Mutations in a minibinder directed at F420-non-reducing hydrogenase subunit D

An arginine projecting from a helix, next to a patch of leucines, is the most distinctive residue of the site examined here. It belongs to the target, F420-non-reducing hydrogenase iron-sulfur subunit D from Archaeoglobus profundus, and offers both a charge for acidic partners and a flat surface for aromatic ones. The binder is a 70-residue miniprotein. All structures and effects on binding described here are computed predictions, not laboratory measurements.

Target sequence: MSEEWEPNIVCIACNWCTYQAADMAGSLRYSYPPTVKVVRVPCSGRVEPEFIVEALTNGADGVIVGGCHLGDCHYKEGNYKALRRFKLLHKLLTELGIEPERVRLEWISGSEGLKFAEVMTEFDATIRKLGPFKFER

Starting binder sequence: GKLYFEEFHFYDYEDDSDIYIGFAYKDGKLVFYVDQNDVEEVYSSVEEAPEKFRKAVRISLDYFIRKFLQ

Here is the predicted structure of the unmutated complex.
Amino acid sequence: MSEEWEPNIVCIACNWCTYQAADMAGSLRYSYPPTVKVVRVPCSGRVEPEFIVEALTNGADGVIVGGCHLGDCHYKEGNYKALRRFKLLHKLLTELGIEPERVRLEWISGSEGLKFAEVMTEFDATIRKLGPFKFER
Amino acid sequence: GKLYFEEFHFYDYEDDSDIYIGFAYKDGKLVFYVDQNDVEEVYSSVEEAPEKFRKAVRISLDYFIRKFLQ
């Protein structure tokens, strides 16, 4: 029975925007699911497809990457790199029979603590609907 | 199986722009994108790509296969 299962969600957060939003959500007590584990990276453009897939194969049920809004990236082009890689990853996952909704890219600025909480809550709900990754029912 | 990924860069001298071609391979599935002027399309075979990119795709695919899959 899956009632004891809790999603394992990895949020890969750009240091200059989404990680700051996560910190703000905590400081302002905007609630987001405890199933979300935030990992800081220098830029979303450095999140390679193999790292995302490795997270899924090592126990994550969902991976969400948080980057700066287009045009606002601290490293200028990192979010465009993330977008290219993300479209490719979605196609690959579909070809492999993996629900592409398990991997999500969001633009969340450092001032958007509420958006962070809302997006993580929405993503948690999505993963709960999909169920455990590669788990027998 | 392990996911392999690599991006290749070409320059289009007629259009004066960069072309990025990125490949991902896992468990018998190969996909790639061609991105020029921030217009990205994703393909599953060389024959699906527009003719103008096919030479660059084949060159980069040969390198990708030799580096990761042989």

The arginine is target Arg84. With Arg85, Lys87 and Lys91, it forms a basic border beside the target's nonpolar Pro49, Val53, Leu88, Leu92 and Leu96. The starting binder lays a sheet across this surface. Its Leu3, Phe5, Ala24 and Val31 cover much of the nonpolar patch, while its Glu7, Tyr20, Tyr33 and Asp35 gather around target Arg84. Each trial is made from, and compared with, the best design so far, called the template.

1. K29Y ranks better than the starting design and becomes the template. On the binder's third strand, the tyrosine lies against target Glu95 and Leu96, as the lysine did, and may offer the leucine a more hydrophobic neighbour. Elsewhere, binder Asp35 gains a salt bridge to target Arg84, and binder Val39 takes over from Glu40 in contacting target Arg84 and Lys87, so the benefit need not be local.

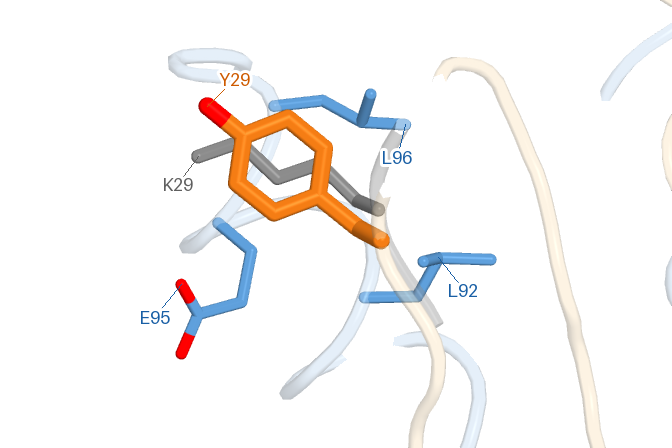
K29Y beside target Leu92, Glu95 and Leu96, with the old side chain gray, the new one orange and the target's residues blue. Here and below, any dashes link polar atoms that lie close in one sampled model; the discussion ignores those that don't recur across predictions.

2. D15E+Y29K+V31L is predicted to be neutral, and the template stays. The restored lysine keeps the tyrosine's partners, and binder loop position 15 remains without a steady contact. On the third strand, Leu31 gives up target Leu88 and reaches target Glu95. Either losing the tyrosine costs little here or the other mutations compensate.

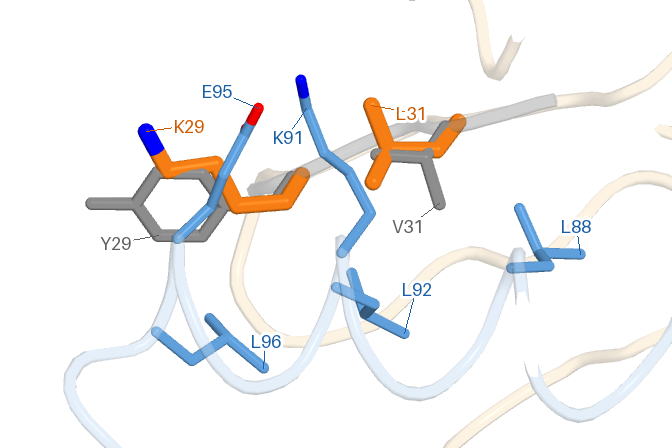
V31L and Y29K with target Leu88, Lys91, Leu92, Glu95 and Leu96.

3. Predicted affinity falls sharply with F5D+V39R+S44E. The binder can no longer be placed reliably, so only the old contacts are informative. Its Phe5, on the first strand, rests against target Pro49, Arg85 and Leu88, where aspartate would supply little nonpolar surface. Binder Arg39 would bring positive charge toward target Arg84 and Lys87, and Glu44 negative charge toward target Glu95. Any of these could contribute.

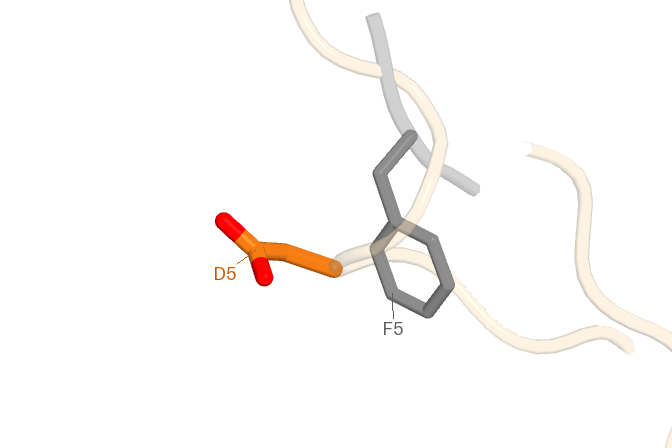
F5D, with the old binder laid onto the new pose and no target residue close enough to draw.

4. Y4L+D27E ranks far worse, with no dependable model of the complex. In the template, binder Tyr4 on the first strand has no steady target contact, and the loop residue Asp27 only grazes target Leu96. These contacts do not explain so large a loss.

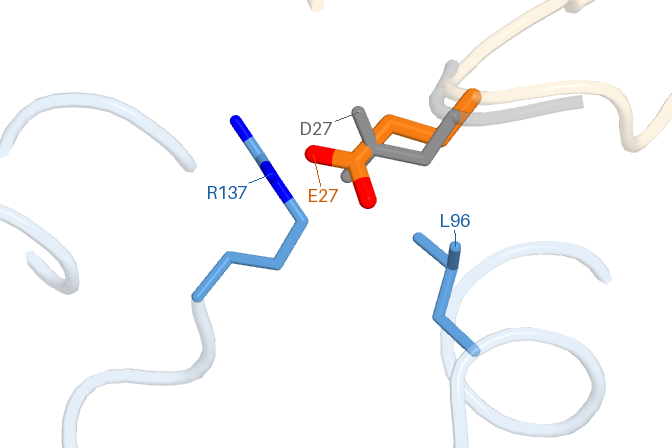
D27E near target Leu96 and Arg137.

5. F5Y+Y13P+A49V is predicted to be strongly deleterious. Binder Tyr5 retains the phenylalanine's partners and adds a hydrogen bond to target Arg85, while binder Val39 loses its contacts. The other mutations lie in loops that make no steady contact before or after. The hydroxyl may be costly to bury, or the proline may strain its loop, but the trial cannot separate these possibilities.

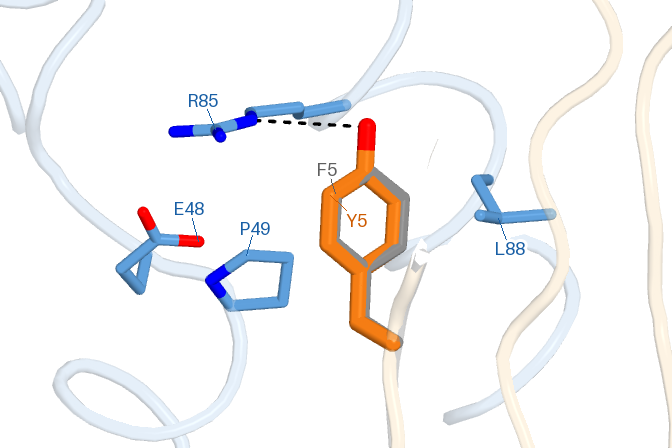
F5Y among target Glu48, Pro49, Arg85 and Leu88.

6. With D35Y+D38Y+S44E, predicted affinity falls steeply. The tyrosines remove the salt bridges from binder Asp35, on the third strand, to target Arg84 and from the loop residue Asp38 to target Lys87. Binder Glu44 pairs with target Lys91 but also approaches the like charge of target Glu95. Poorer charge matching overall is a plausible cause.

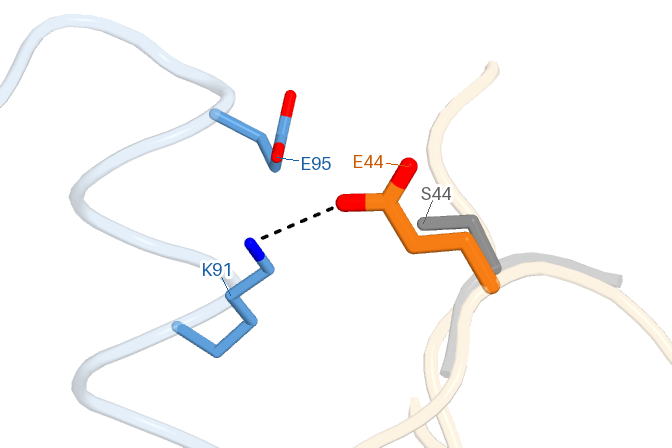
S44E with target Lys91 and Glu95.

7. The combination G22S+K26L+V42Y ranks far worse and leaves the binder's placement uncertain. In the template, Gly22 on the second strand and Val42 on the fourth both lie by target Leu88, and the valine also meets target Lys87 and Lys91. Larger side chains might crowd this helix. The effect of replacing binder Lys26, which lies against target Val53 and Leu96, cannot be read separately.

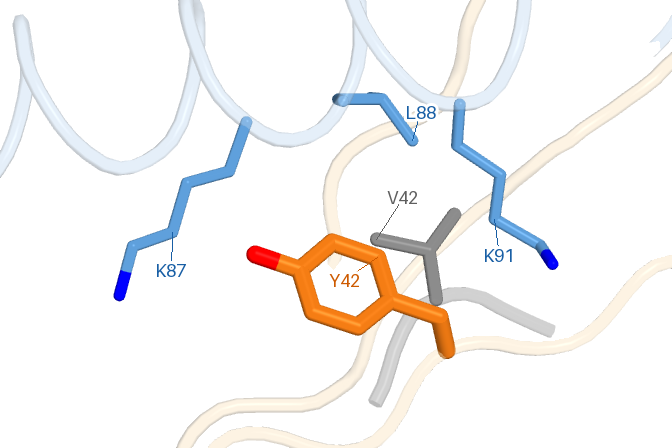
V42Y beside target Lys87, Leu88 and Lys91.

8. L3I+F5W+K26V is predicted to be highly deleterious, and no reliable arrangement emerges. Binder Leu3, in the opening loop, ordinarily fits against target Pro49, Glu50, Val53 and Leu92, with binder Phe5 and Lys26 covering adjacent surface. All the replacements are hydrophobic, which suggests that shape matters too: altered branching or a larger ring may fit poorly.

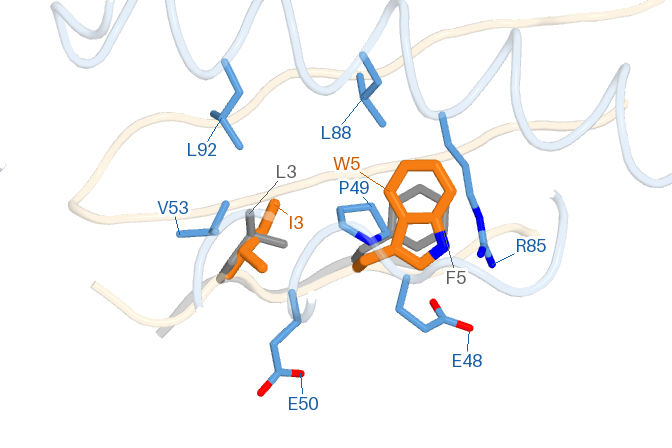
L3I and F5W with target Pro49, Glu50, Val53, Arg85, Leu88 and Leu92.

9. Predicted affinity falls greatly for G22M+Y33E+V39T, whose binding geometry is unresolved. Glutamate at binder position 33 might seem suited to target Arg84, but it removes a ring that covers both that arginine and target Leu88. Methionine adds bulk near the same leucine, and threonine makes position 39 more polar beside target Lys87. No single mutation can be blamed.

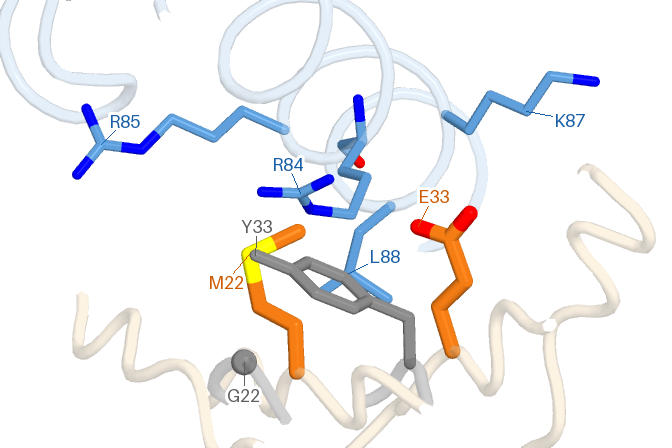
Y33E and G22M near target Arg84, Arg85, Lys87 and Leu88.

10. D38H+E40T ranks better, and both mutations enter the template. Binder position 38 exchanges its salt bridge to target Lys87 for contact between histidine and target Tyr80. On the fourth strand, Thr40 settles against target Arg84 and Lys87, where the glutamate had no steady contact, and binder Val39 withdraws. Close fit may matter more than additional negative charge on this part of the basic border.

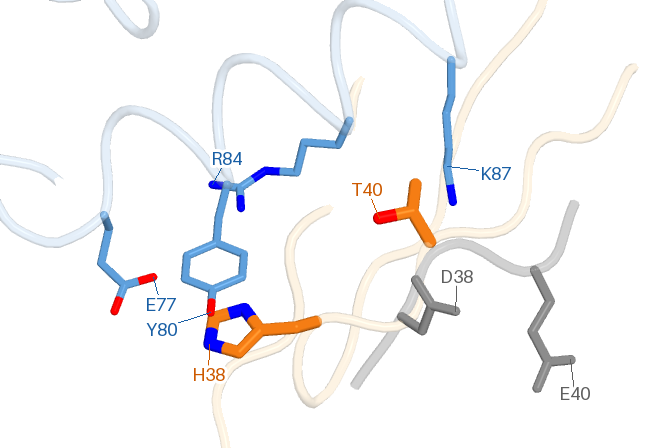
D38H and E40T with target Glu77, Tyr80, Arg84 and Lys87.

11. F5R+T40Q ranks far worse than the new template and yields no trustworthy complex. Arginine would replace the binder's ring on target Pro49 and Leu88 with a positive charge next to target Arg85. That is a likely liability, although the longer glutamine may also disturb the fit of position 40.

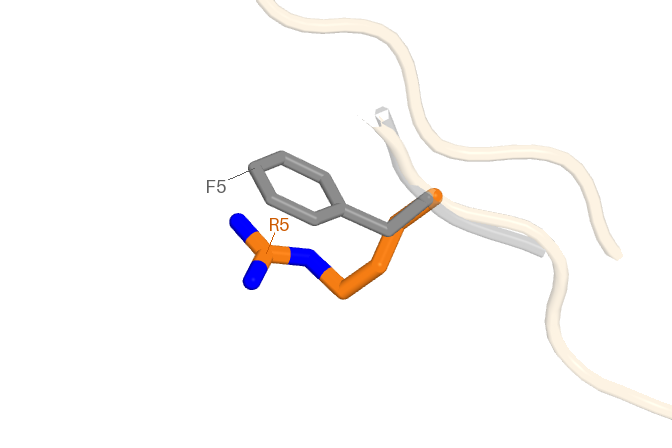
F5R, with the old binder superimposed on the new pose and no target residue within drawing distance.

12. Predicted affinity rises slightly with Y4H+K26M+V31L, which becomes the template. Binder Met26 keeps the contacts with target Val53 and Leu96 and adds target Phe135, surroundings that should suit a flexible nonpolar chain. His4 brushes target Glu50, while Leu31 loses target Leu88. Binder Phe5 gains a backbone hydrogen bond with target Glu50 and Glu7 a salt bridge to target Arg85, but Ser44 loses its hydrogen bond to target Glu95. The small gain belongs to the set as a whole.

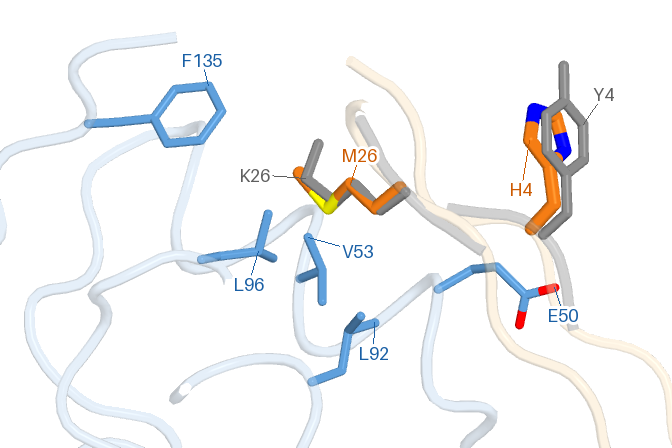
K26M and Y4H with target Glu50, Val53, Leu92, Leu96 and Phe135.

13. H4L+M26L+Y29K leaves the ranking essentially unchanged and is not retained. Binder Leu26 does not reach target Phe135, and the contacts from positions 4 and 5 to target Glu50 disappear. Binder Lys29 may offset this by touching target Leu92 and forming a salt bridge to target Glu95. Leucine is thus tolerated at positions 4 and 26 in this background, which cautions against blaming it alone in trials 4 and 7.

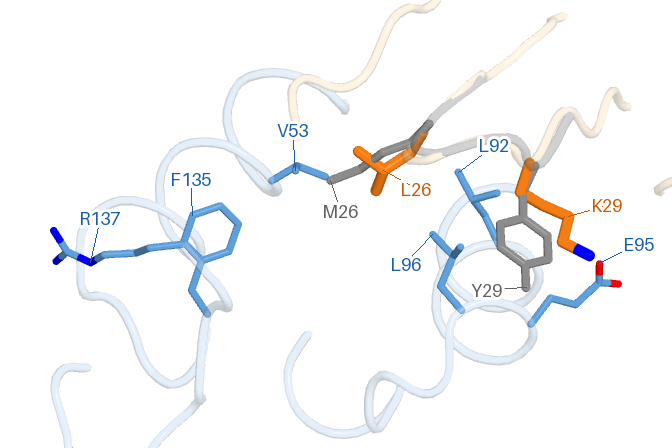
Y29K and M26L beside target Val53, Leu92, Glu95, Leu96 and Phe135.

14. L3N+Y33V is predicted to be severely deleterious. The polar Asn3 only skims target Glu50 and Val53 and loses target Pro49 and Leu92. The short Val33 keeps target Leu88 but no longer reaches target Arg84. Binder Phe5 also shifts from target Arg85 and Leu88 toward Leu92, suggesting that the two mutations together unsettle the centre of the interface.

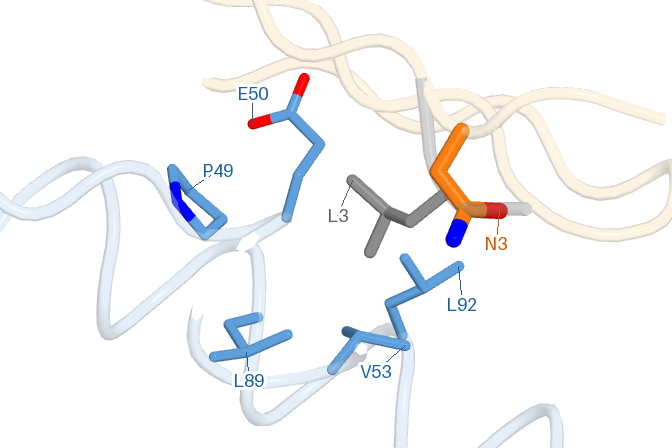
L3N among target Pro49, Glu50, Val53, Leu89 and Leu92.

15. F5R+Y29K+Y33R ranks far worse, and the binder finds no well-defined position. Its Phe5 and Tyr33, which both cover target Leu88, give way to positive charges near target Arg84 and Arg85. Repulsion and lost aromatic surface are more probable causes than Y29K, which also appears in neutral trials.

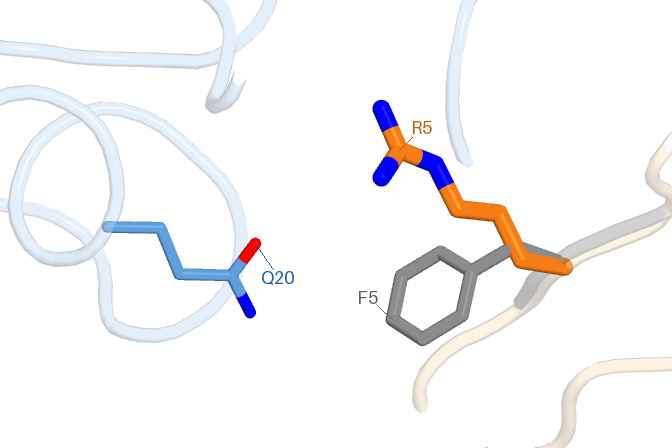
F5R with target Gln20, the old binder being laid onto the new pose.

16. D16R+D27E+R54H is predicted to be slightly beneficial and is carried forward. Binder Glu27, one methylene longer than aspartate, keeps target Leu96 and Arg137 and also reaches target Phe135. Binder positions 16, on the second strand, and 54, in the helix, have no steady target contact but could act indirectly. D27E also figures in the large loss of trial 4, so its own contribution is uncertain.

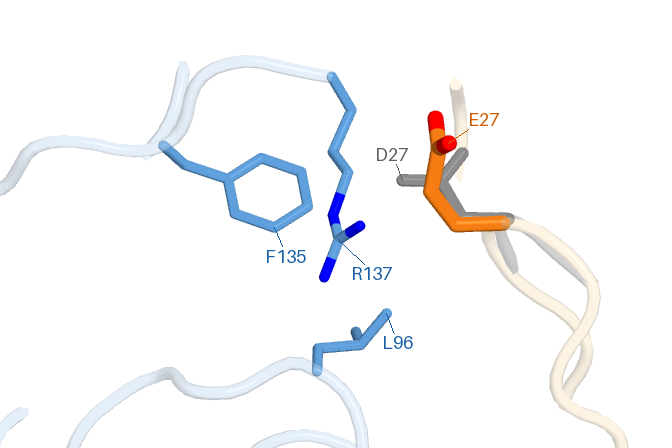
D27E beside target Leu96, Phe135 and Arg137.

17. Y29V is predicted to be neutral, so the template keeps its tyrosine. Valine maintains contact with target Glu95 and Leu96 and adds target Leu92, while binder Glu27 loses target Leu96. An aromatic ring therefore appears unnecessary at position 29 in this background.

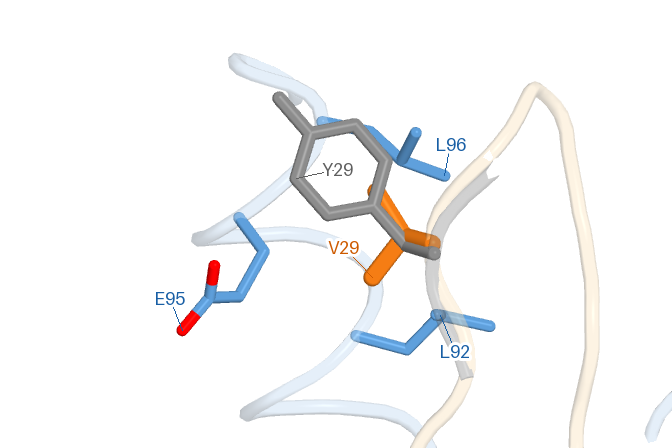
Y29V with target Leu92, Glu95 and Leu96.

18. Predicted affinity falls with T40E, and threonine stays. The glutamate preserves the contacts with target Arg84 and Lys87, including a backbone hydrogen bond to the lysine, and adds a salt bridge to it. Binder Asp35 also gains one to target Arg84. The contacts thus fail to explain the loss, though stripping water from the carboxylate may cost more than the pairing returns. This isolated reversal suggests that Thr40 contributes to the gain in trial 10.

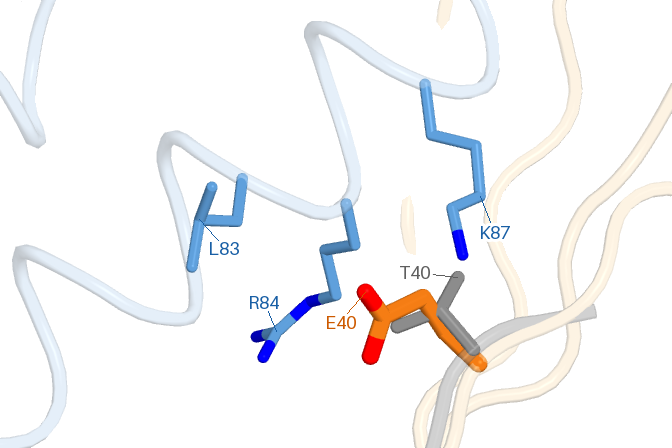
T40E near target Leu83, Arg84 and Lys87.

The best design overall is the template from trial 16, which carries Y4H+D16R+K26M+D27E+K29Y+V31L+D38H+E40T+R54H. It ranks far better than the start, and its interface is predicted with confidence.

Final binder sequence: GKLHFEEFHFYDYEDRSDIYIGFAYMEGYLLFYVDQNHVTEVYSSVEEAPEKFHKAVRISLDYFIRKFLQ

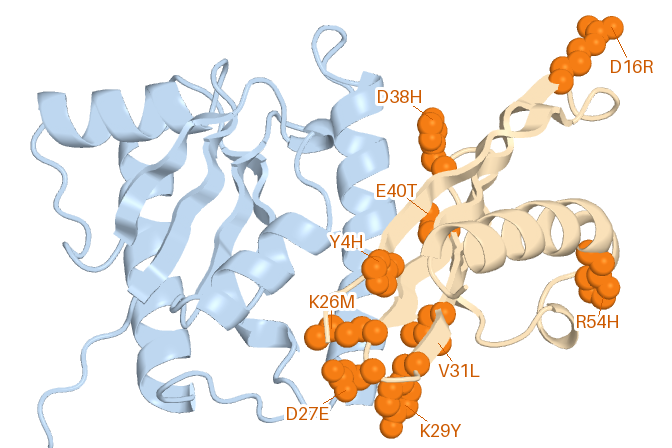
The whole final complex, with the target pale blue, the binder pale orange and the side chains that differ from the start as orange spheres.

Against this target, the predictions favor a sheet with a closely fitted hydrophobic centre. Binder Leu3 covers target Pro49, Val53 and Leu92, while binder Phe5 and Tyr33 span target Leu88 and the neighbouring arginines. The smaller Gly22, Ala24 and Val42 remain nearby on the binder, and its Leu31 meets target Lys91 and Leu92. Along the basic border, the favored arrangement keeps binder Glu7 paired with target Arg84 and Arg85, and binder Tyr20 and Asp35 beside target Arg84. It places histidine at position 38 against target Tyr80 and prefers threonine to glutamate at position 40. The edge near target Leu96 and Phe135 is more permissive: binder Met26 and Glu27 accompany slight gains, and tyrosine or valine serves at position 29.

The predictions disfavor variants that put charge at binder positions 5 or 33, make position 3 polar, reshape the side chains at 3 and 5, or enlarge those at 22 and 42, although these cautions all rest on combined mutations. An additional salt bridge is not enough in itself to raise predicted affinity at this site.